Designing a nanobody against a helical face of YlqD

A surface crowded with charges poses a chemical problem: a binder must displace water from them, supply suitable partners and still fit the nonpolar patches in between. On YlqD, a protein from Bacillaceae, the site was a helical face mixing glutamates and lysines with leucines, isoleucines and aromatic rings. The binder was a nanobody, numbered here sequentially along its chain rather than by an antibody scheme. However plausible they seem, all the structures and binding effects below were computed, not measured.

Target sequence: MNIIKKVTVKKIVTDDSKAQLSEEYQLKIFKLEQECEQLKFEQKKLEQRSASKKADIAVKFKKEITNRKDHIKWYTYKLEQLEILPIGSEMNDGEVEALITIEEGMNWDNLTEEKSIIVKDGIITKIT

Starting nanobody: EVQLVESGGGLVQAGGSLRLSCVASGIISKFSPMAWYRQPPGNERDWVATIVYKNTRYADSVKGRFTVSRDNAKNTLYLQMNSLEPEDTATYYCWDELSDIWGQGTLVTVSS

Modelled complex:
Amino acid sequence: MNIIKKVTVKKIVTDDSKAQLSEEYQLKIFKLEQECEQLKFEQKKLEQRSASKKADIAVKFKKEITNRKDHIKWYTYKLEQLEILPIGSEMNDGEVEALITIEEGMNWDNLTEEKSIIVKDGIITKIT
Amino acid sequence: EVQLVESGGGLVQAGGSLRLSCVASGIISKFSPMAWYRQPPGNERDWVATIVYKNTRYADSVKGRFTVSRDNAKNTLYLQMNSLEPEDTATYYCWDELSDIWGQGTLVTVSS
């Protein structure tokens, strides 16, 4: 009989992984800034076409722009946190599912014990 | 409260160069996105350049001529403007994304 067990994946912070993630967050911020500018342009265009609905248009577009600005703040916070993470520390990077064969006589507590896969620069370094 | 103060504007002949400075009165995170905008006379404010940490982006109209940079130790944002054209005439504004604070602006006039 087989059961599915979730196993935590943890990544070791290295100079390379830190730099890659920092670049990713910076690029996400630029994409969100670009979306804000596109929204402002579309808002102006729609307001010119429908002057009587200007207030309603502004409310709708402000909601969309505010959402992007909130994500910019979030990615900026992630950059700050990444800066202070020590090299060699572990960060959670989701879970994988393991197929485990169970038989009579096995210890149940050992089967349900939490397991983690530790990855450093793409290489599994430890399984606990 | 953070305040932003631009300086370095003035009158320059076409083809000339200017360097604008934006000094913050308080501490701004080196990760905070900062930008330059400009408002030509009688027109709306247009985006010029943005810096996010180590990465920069530019409006097509200034790409290759303008360079944005920051000196975190001096809490200052710079805009180096080269090969200036009369169409670059505008009041230039500094902006900090996280605080949503604008400077008061510095006037740049490019004569032909």
């Amino acid at each position: 009989m087989n059961i599915i067990k979730k196993v935590t994946v943890k990544k070791i912070v290295t100079d390379d992984s830190k730099a890659q993630l920092s670049e990713e967050y910076q690029l996400k911020i630029f994409k969100l800034e670009q979306e804000c500018e596109q929204l402002k342009f579309e808002q102006k265009k729609l307001e010119q076409r429908s002057a009587s609905k200007k207030a309603d248009i502004a409310v709708k577009f402000k909601k969309e722009i505010t959402n992007r600005k909130d994500h910019i703040k979030w990615y900026t916070y992630k950059l700050e946190q990444l800066e202070i993470l020590p090299i060699g520390s572990e960060m959670n990077d989701g879970e994988v599912e393991a197929l485990i064969t169970i038989e009579e006589g096995m210890n149940w507590d050992n089967l349900t014990e939490e397991k983690s896969i530790i990855v450093k620069d793409g290489i599994i370094t430890k399984i606990t | 409260e953070v305040q932003l103060v631009e300086s370095g504007g003035g009158l320059v002949q076409a083809g000339g160069s200017l360097r604008l400075s934006c000094v913050a009165s308080g501490i701004i995170s080196k990760f905070s996105p900062m930008a330059w905008y400009r408002q030509p006379p009688g027109n709306e404010r247009d985006w010029v350049a943005t810096i996010v940490y180590k990465n920069t982006r530019y409006a097509d109209s200034v790409k290759g001529r303008f360079t944005v940079s920051r000196d975190n130790a001096k809490n200052t944002l710079y805009l180096q403007m080269n090969s200036l054209e009369p169409e670059d005439t505008a009041t230039y504004y500094c902006w900090d994304e996280l605080s949503d604070i604008w400077g008061q602006g510095t006037l740049v006039t490019v004569s032909s």

A script chose the edits, always to the nanobody. Each design was built on and compared with the best so far, called the current lead.

Design 1. Glu97 in CDR3, which lay against the target's Ile72 and close to its Glu33, was changed to Gln. The edit was predicted to improve binding, and this design became the current lead. Gln97 kept the Ile72 contact, and the binder's Tyr53 gained a hydrogen bond to the target's Glu83. Glutamine resembles glutamate in shape but is uncharged, so it probably relieved repulsion from Glu33.

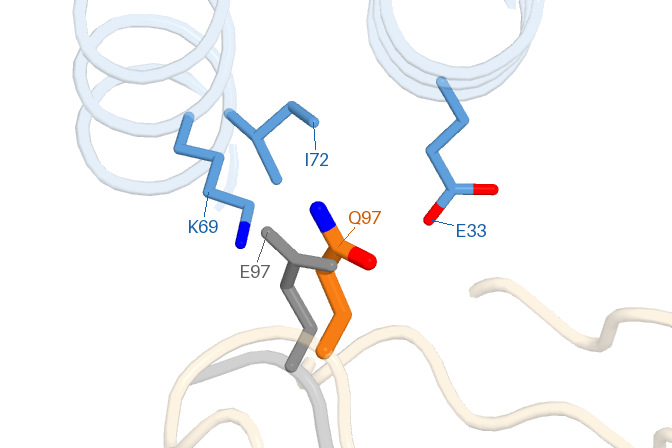
Glu97 to Gln near the target's Glu33, Lys69 and Ile72, with the old side chain gray, the new one orange and target residues blue. Dashes in these pictures mark polar contacts in a single prediction; some don't hold up in repeat predictions, and the text doesn't count them.

Design 2. The edit was Val52 to Ile, at a CDR2 position nestled among the target's Gln26, Ile29 and Phe30. The design was predicted to bind more weakly. Isoleucine reached the same neighbors, so the contacts did not explain the loss, though its extra carbon may have crowded a snug space.

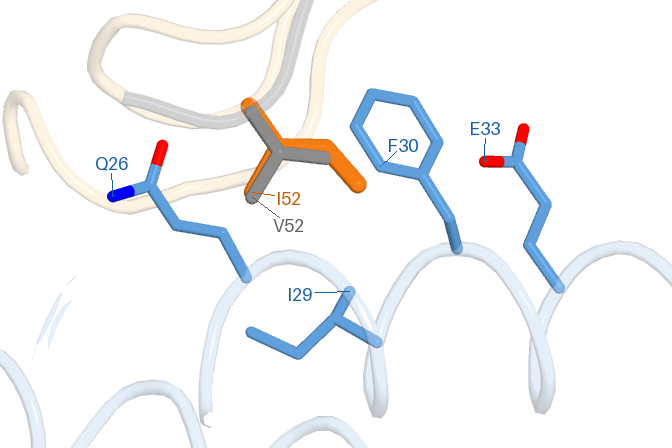
Val52 to Ile among the target's Gln26, Ile29, Phe30 and Glu33.

Design 3. Asn55 in CDR2 hydrogen-bonded to the target's Glu23 and Gln26 and touched its Phe30. Changing Asn55 to Tyr was predicted to be deleterious. The ring retained a bond to Glu23 and lay along Gln26, Leu27 and Phe30, but the hydrogen bonds to Gln26 disappeared. The binder's Thr50, Val52 and Tyr53 also lost contacts, while its Pro33 and Arg57 gained some. In this setting, fitting the ring may have cost the surrounding loop more than it returned.

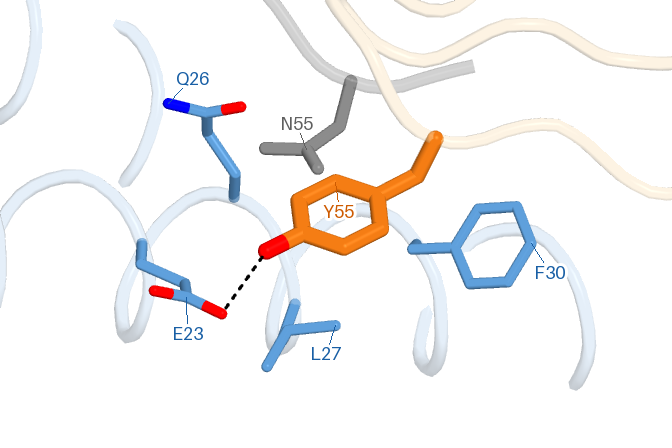
Asn55 to Tyr beside the target's Glu23, Gln26, Leu27 and Phe30.

Design 4. Asp100 in CDR3, which formed a salt bridge with the target's Lys69, was changed to Tyr. This was predicted to impair binding. Tyrosine still rested against the lysine, but a neutral ring was apparently a poor substitute for an opposite charge.

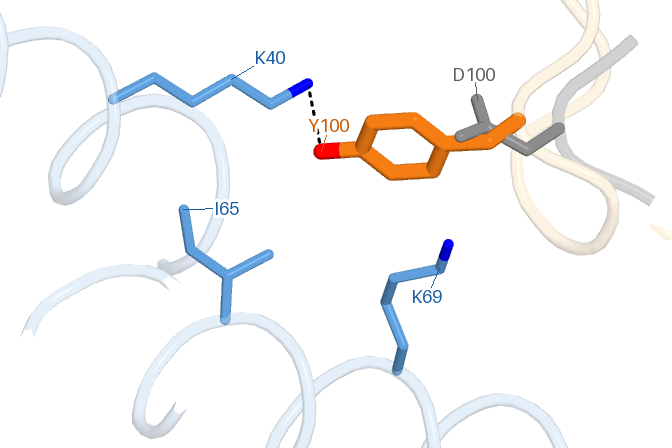
Asp100 to Tyr near the target's Lys40, Ile65 and Lys69.

Design 5. This design combined Phe31 to Lys, Arg57 to Leu and Leu98 to Tyr. Phe31 in CDR1 had covered the target's Leu79, Glu80 and Glu83, Arg57 in CDR2 had met its Phe30, and Leu98 in CDR3 had met its Lys73 and Thr76. The design was predicted to bind far more weakly. No reliable arrangement of the complex emerged, so new contacts could not be read. Losing the nonpolar ring at position 31 was a plausible cause, but no edit was tested alone.

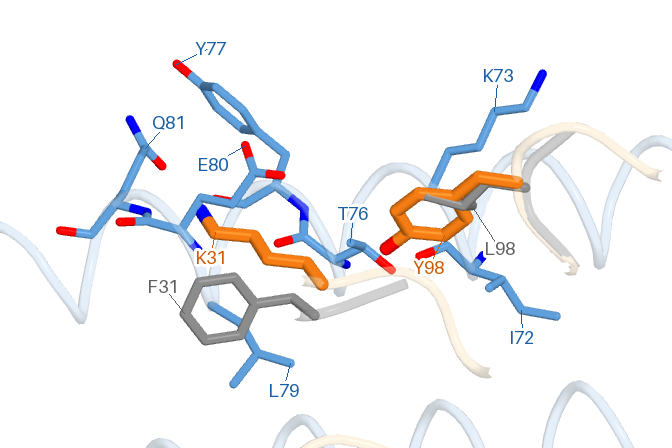
Phe31 to Lys and Leu98 to Tyr, overlaid on the earlier pose, near the target's Lys73, Thr76, Leu79 and Glu80.

Design 6. The edits were Lys30 to Tyr in CDR1, with Thr50 to Asn and Asn55 to His in CDR2. Lys30 had formed a salt bridge with the target's Glu83, Thr50 had touched its Phe30, and Asn55 had bonded to its Glu23 and Gln26. Together the edits were predicted to impair binding severely. Tyr30 found no lasting partner, while Asn50 hydrogen-bonded to the target's Glu33. His55 kept a backbone-mediated bond to Gln26 but lost the other hydrogen bonds. The missing salt bridge may have mattered, though its share could not be separated.

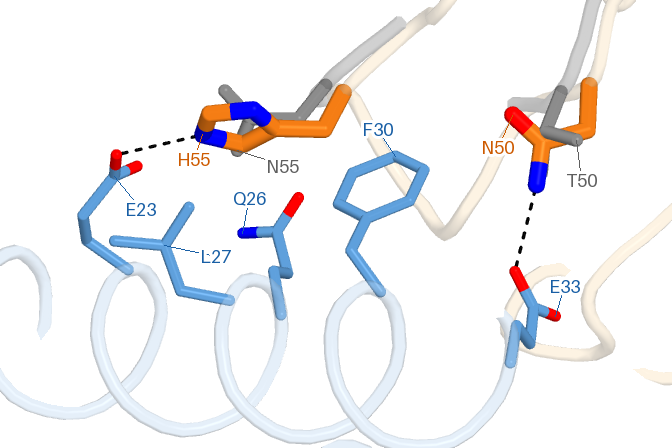
Asn55 to His and Thr50 to Asn near the target's Glu23, Gln26, Phe30 and Glu33.

Design 7. Ser29 to Thr, Thr56 to Ser and Leu98 to Phe were made together. Ser29 in CDR1 had hydrogen-bonded to the target's Glu80, Thr56 in CDR2 had grazed its Phe30, and Leu98 had lain against its Lys73 and Thr76. The combination was predicted to be deleterious. Thr29 made no stable contact, whereas Ser56 and Phe98 kept their predecessors' neighbors. Either the lost hydrogen bond or the bulkier ring could have contributed.

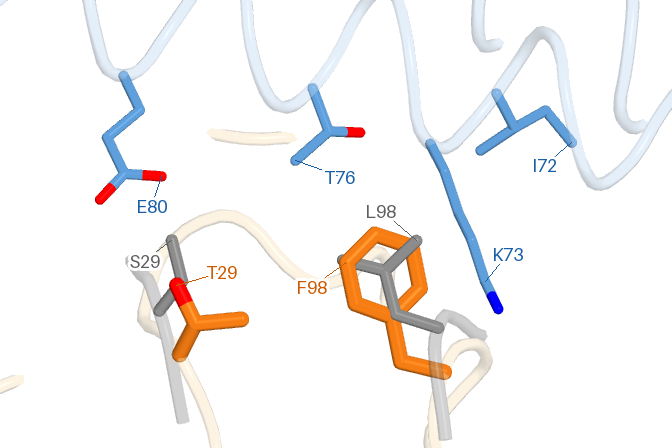
Leu98 to Phe and Ser29 to Thr near the target's Lys73, Thr76 and Glu80.

Design 8. Next came Val52 to Tyr, Asn55 to Phe and Asp100 to Pro. The old residues had supplied, respectively, packing around the target's Ile29, hydrogen bonds to its Glu23 and Gln26, and the salt bridge to its Lys69. This nanobody was predicted to bind much more weakly, and its position on the target was uncertain. Crowding in CDR2, lost polar partners and proline's constrained backbone were all possible causes.

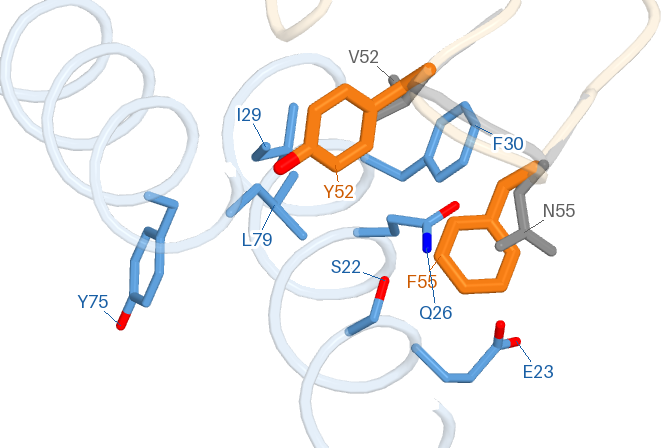
Val52 to Tyr and Asn55 to Phe, overlaid on the earlier pose, near the target's Glu23, Gln26, Ile29 and Phe30.

Design 9. Arg57, which leaned on the target's Phe30, was changed to Glu. The charge reversal was predicted to impair binding. Glu57 still touched Phe30, but a carboxylate suits an aromatic face poorly and was probably unwelcome on a helix rich in glutamates.

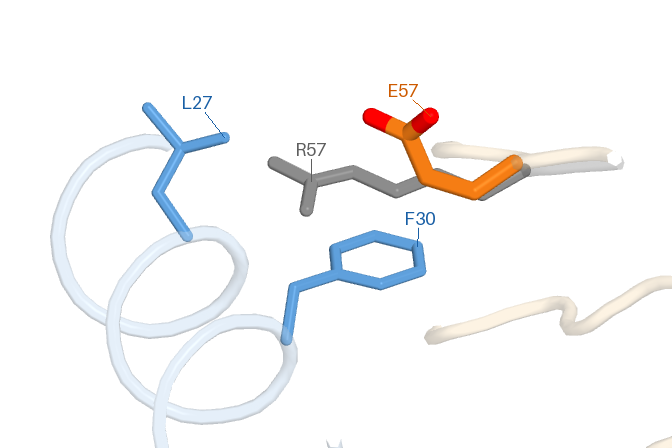
Arg57 to Glu beside the target's Leu27 and Phe30.

Design 10. Thr56, only lightly in contact with the target's Phe30, was changed to Ile. The edit was predicted to be neutral and was not kept. Isoleucine also just brushed the ring, suggesting that this position was too peripheral to profit from a more hydrophobic side chain.

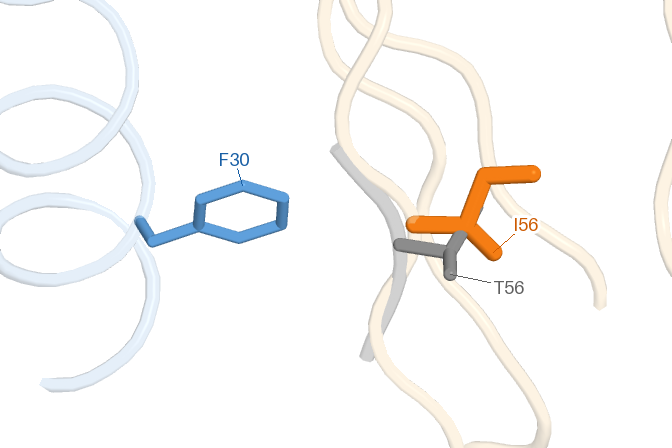
Thr56 to Ile near the target's Phe30.

Design 11. In CDR1, Pro33 sat against the target's Ile29. With Pro33 changed to Val, the design was predicted to bind more weakly. Valine made only glancing contact with the target's Ile29, Glu33 and Ile72. The binder's Tyr53 lost its bond to the target's Glu83, and its Leu98 lost touch with the target's Thr76. Such scattered changes suggested that proline's rigidity helped position the loops.

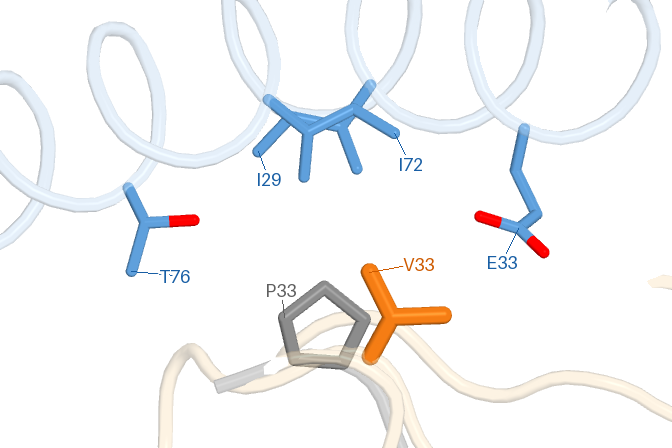
Pro33 to Val near the target's Ile29, Glu33, Ile72 and Thr76.

Design 12. The edit was Leu98 to Met, where leucine had met the target's Lys73 and Thr76. The design was predicted to bind more tightly and became the current lead, carrying Gln97 and Met98. The neighbors were unchanged, so any explanation was tentative. Unbranched, flexible methionine may have fitted better along the lysine's hydrocarbon stem and the threonine's methyl group.

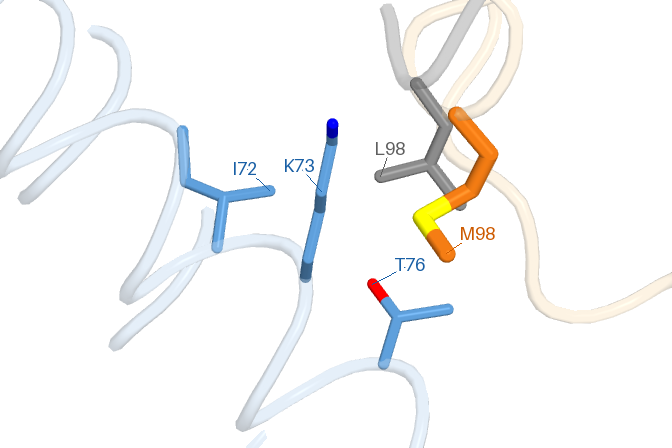
Leu98 to Met beside the target's Ile72, Lys73 and Thr76.

Design 13. Met98, lying against the target's Lys73 and Thr76, was changed to Gln. This was predicted to be deleterious. Glutamine lost Lys73 and scarcely reached Thr76. Since the two side chains have similar lengths, methionine's nonpolar character probably mattered.

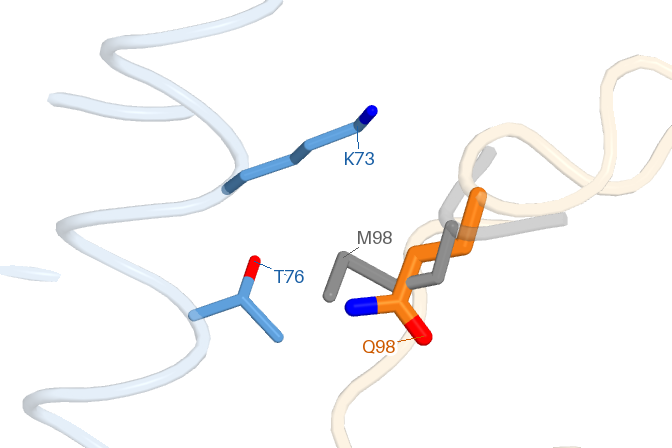
Met98 to Gln beside the target's Lys73 and Thr76.

Design 14. CDR2 received Tyr53 to Val, Asn55 to Tyr and Arg57 to Met. Tyr53 had touched the target's Gln26, Asn55 had bonded to its Glu23 and Gln26, and Arg57 had rested on its Phe30. The set was predicted to be beneficial, and all three edits entered the current lead. Val53 kept the Gln26 contact, Tyr55 bonded to Glu23 and spread over Gln26, Leu27 and Phe30, and Met57 stretched across Phe30, Glu33, Gln34 and Glu37. The binder's Pro33, Trp47 and Thr50 gained contacts, although its Glu44 lost a salt bridge to the target's Lys44. Broader packing may have explained the gain, but no single edit could take the credit. Tyr55 alone had been unfavorable in design 3.

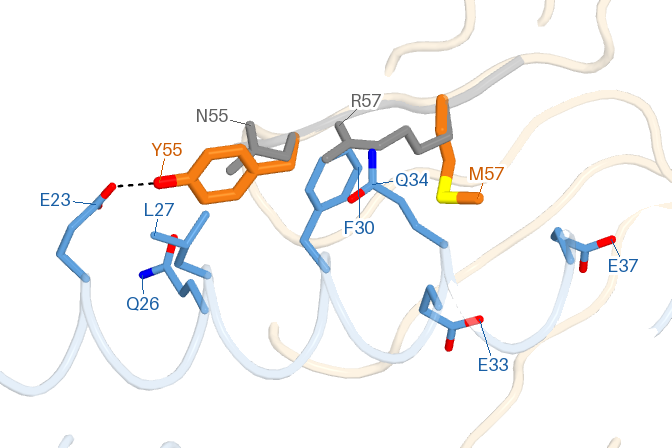
Asn55 to Tyr and Arg57 to Met, with the old binder overlaid on the new pose, along the target's Glu23, Gln26, Leu27, Phe30, Gln34 and Glu37.

Design 15. Tyr55, bonded to the target's Glu23 and covering its Gln26, Leu27 and Phe30, was changed to Val. The design was predicted to bind far more weakly. Valine reached only Phe30. The binder's Lys54 lost a salt bridge to Glu23, and its Thr50 and Val52 lost contacts with the target's Glu33 and Phe30, respectively. Branching close to the backbone may have distorted the loop.

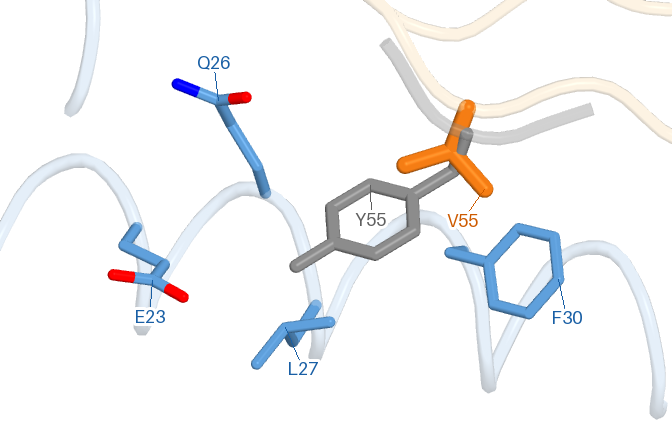
Tyr55 to Val near the target's Glu23, Gln26, Leu27 and Phe30.

Design 16. The same Tyr55, with its bond to the target's Glu23 and its broad packing, was changed back to Asn. The edit was predicted to leave binding about the same, and the current lead stood. Like valine, asparagine touched only the target's Phe30, and the binder's Lys54 again lost its salt bridge, so those losses could not explain design 15. Asparagine may have suited the loop's backbone better than valine did. The gain in design 14 therefore probably owed more to Val53, Met57 or both than to Tyr55.

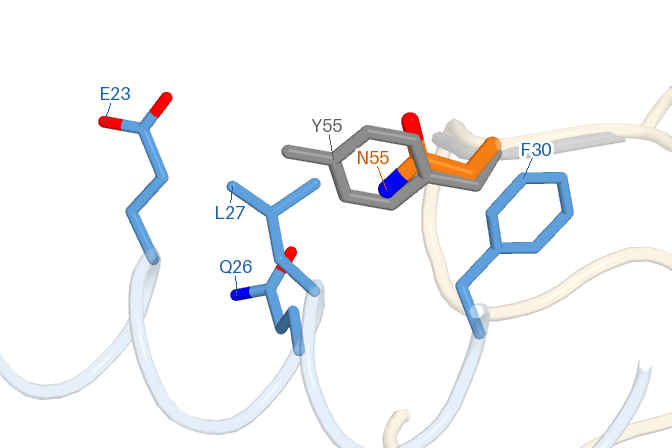
Tyr55 to Asn near the target's Glu23, Gln26, Leu27 and Phe30.

The best overall was design 14, which carried Val53, Tyr55, Met57, Gln97 and Met98. It was predicted to bind far more tightly than the starting nanobody, and its interface was modelled with confidence.

Final nanobody: EVQLVESGGGLVQAGGSLRLSCVASGIISKFSPMAWYRQPPGNERDWVATIVVKYTMYADSVKGRFTVSRDNAKNTLYLQMNSLEPEDTATYYCWDQMSDIWGQGTLVTVSS

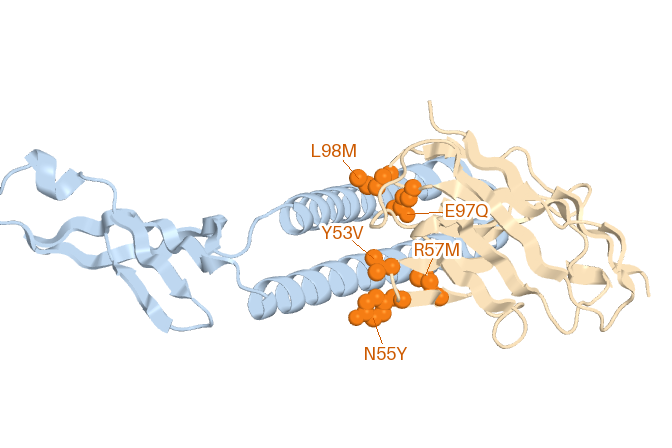
The whole final complex, with the target pale blue, the binder pale orange and the side chains that differ from the start as orange spheres.

For this target, the predictions favored close, largely nonpolar packing bordered by matched polar groups. Around the target's Ile29 and Phe30, that meant compact Val52 and, as a set, Val53 and Met57 with either Tyr or Asn at binder position 55. Rigid Pro33 was preferred to valine, and flexible, nonpolar Met98 suited the target's Lys73, Thr76 and Tyr77. Uncharged Gln97 suited the target's Glu33, to which it hydrogen-bonded in the final model, while acidic Asp100 was favored near the target's Lys69. The binder's Ser29, Lys30 and Phe31 supplied a hydrogen bond, a salt bridge and an aromatic surface to the target's Leu79, Glu80 and Glu83, although none was tested alone. In the binder, the predictions argued against acids at positions 57 and 97, extra bulk at 52, valine at 55, a polar amide at 98 and loss of the charge at 100.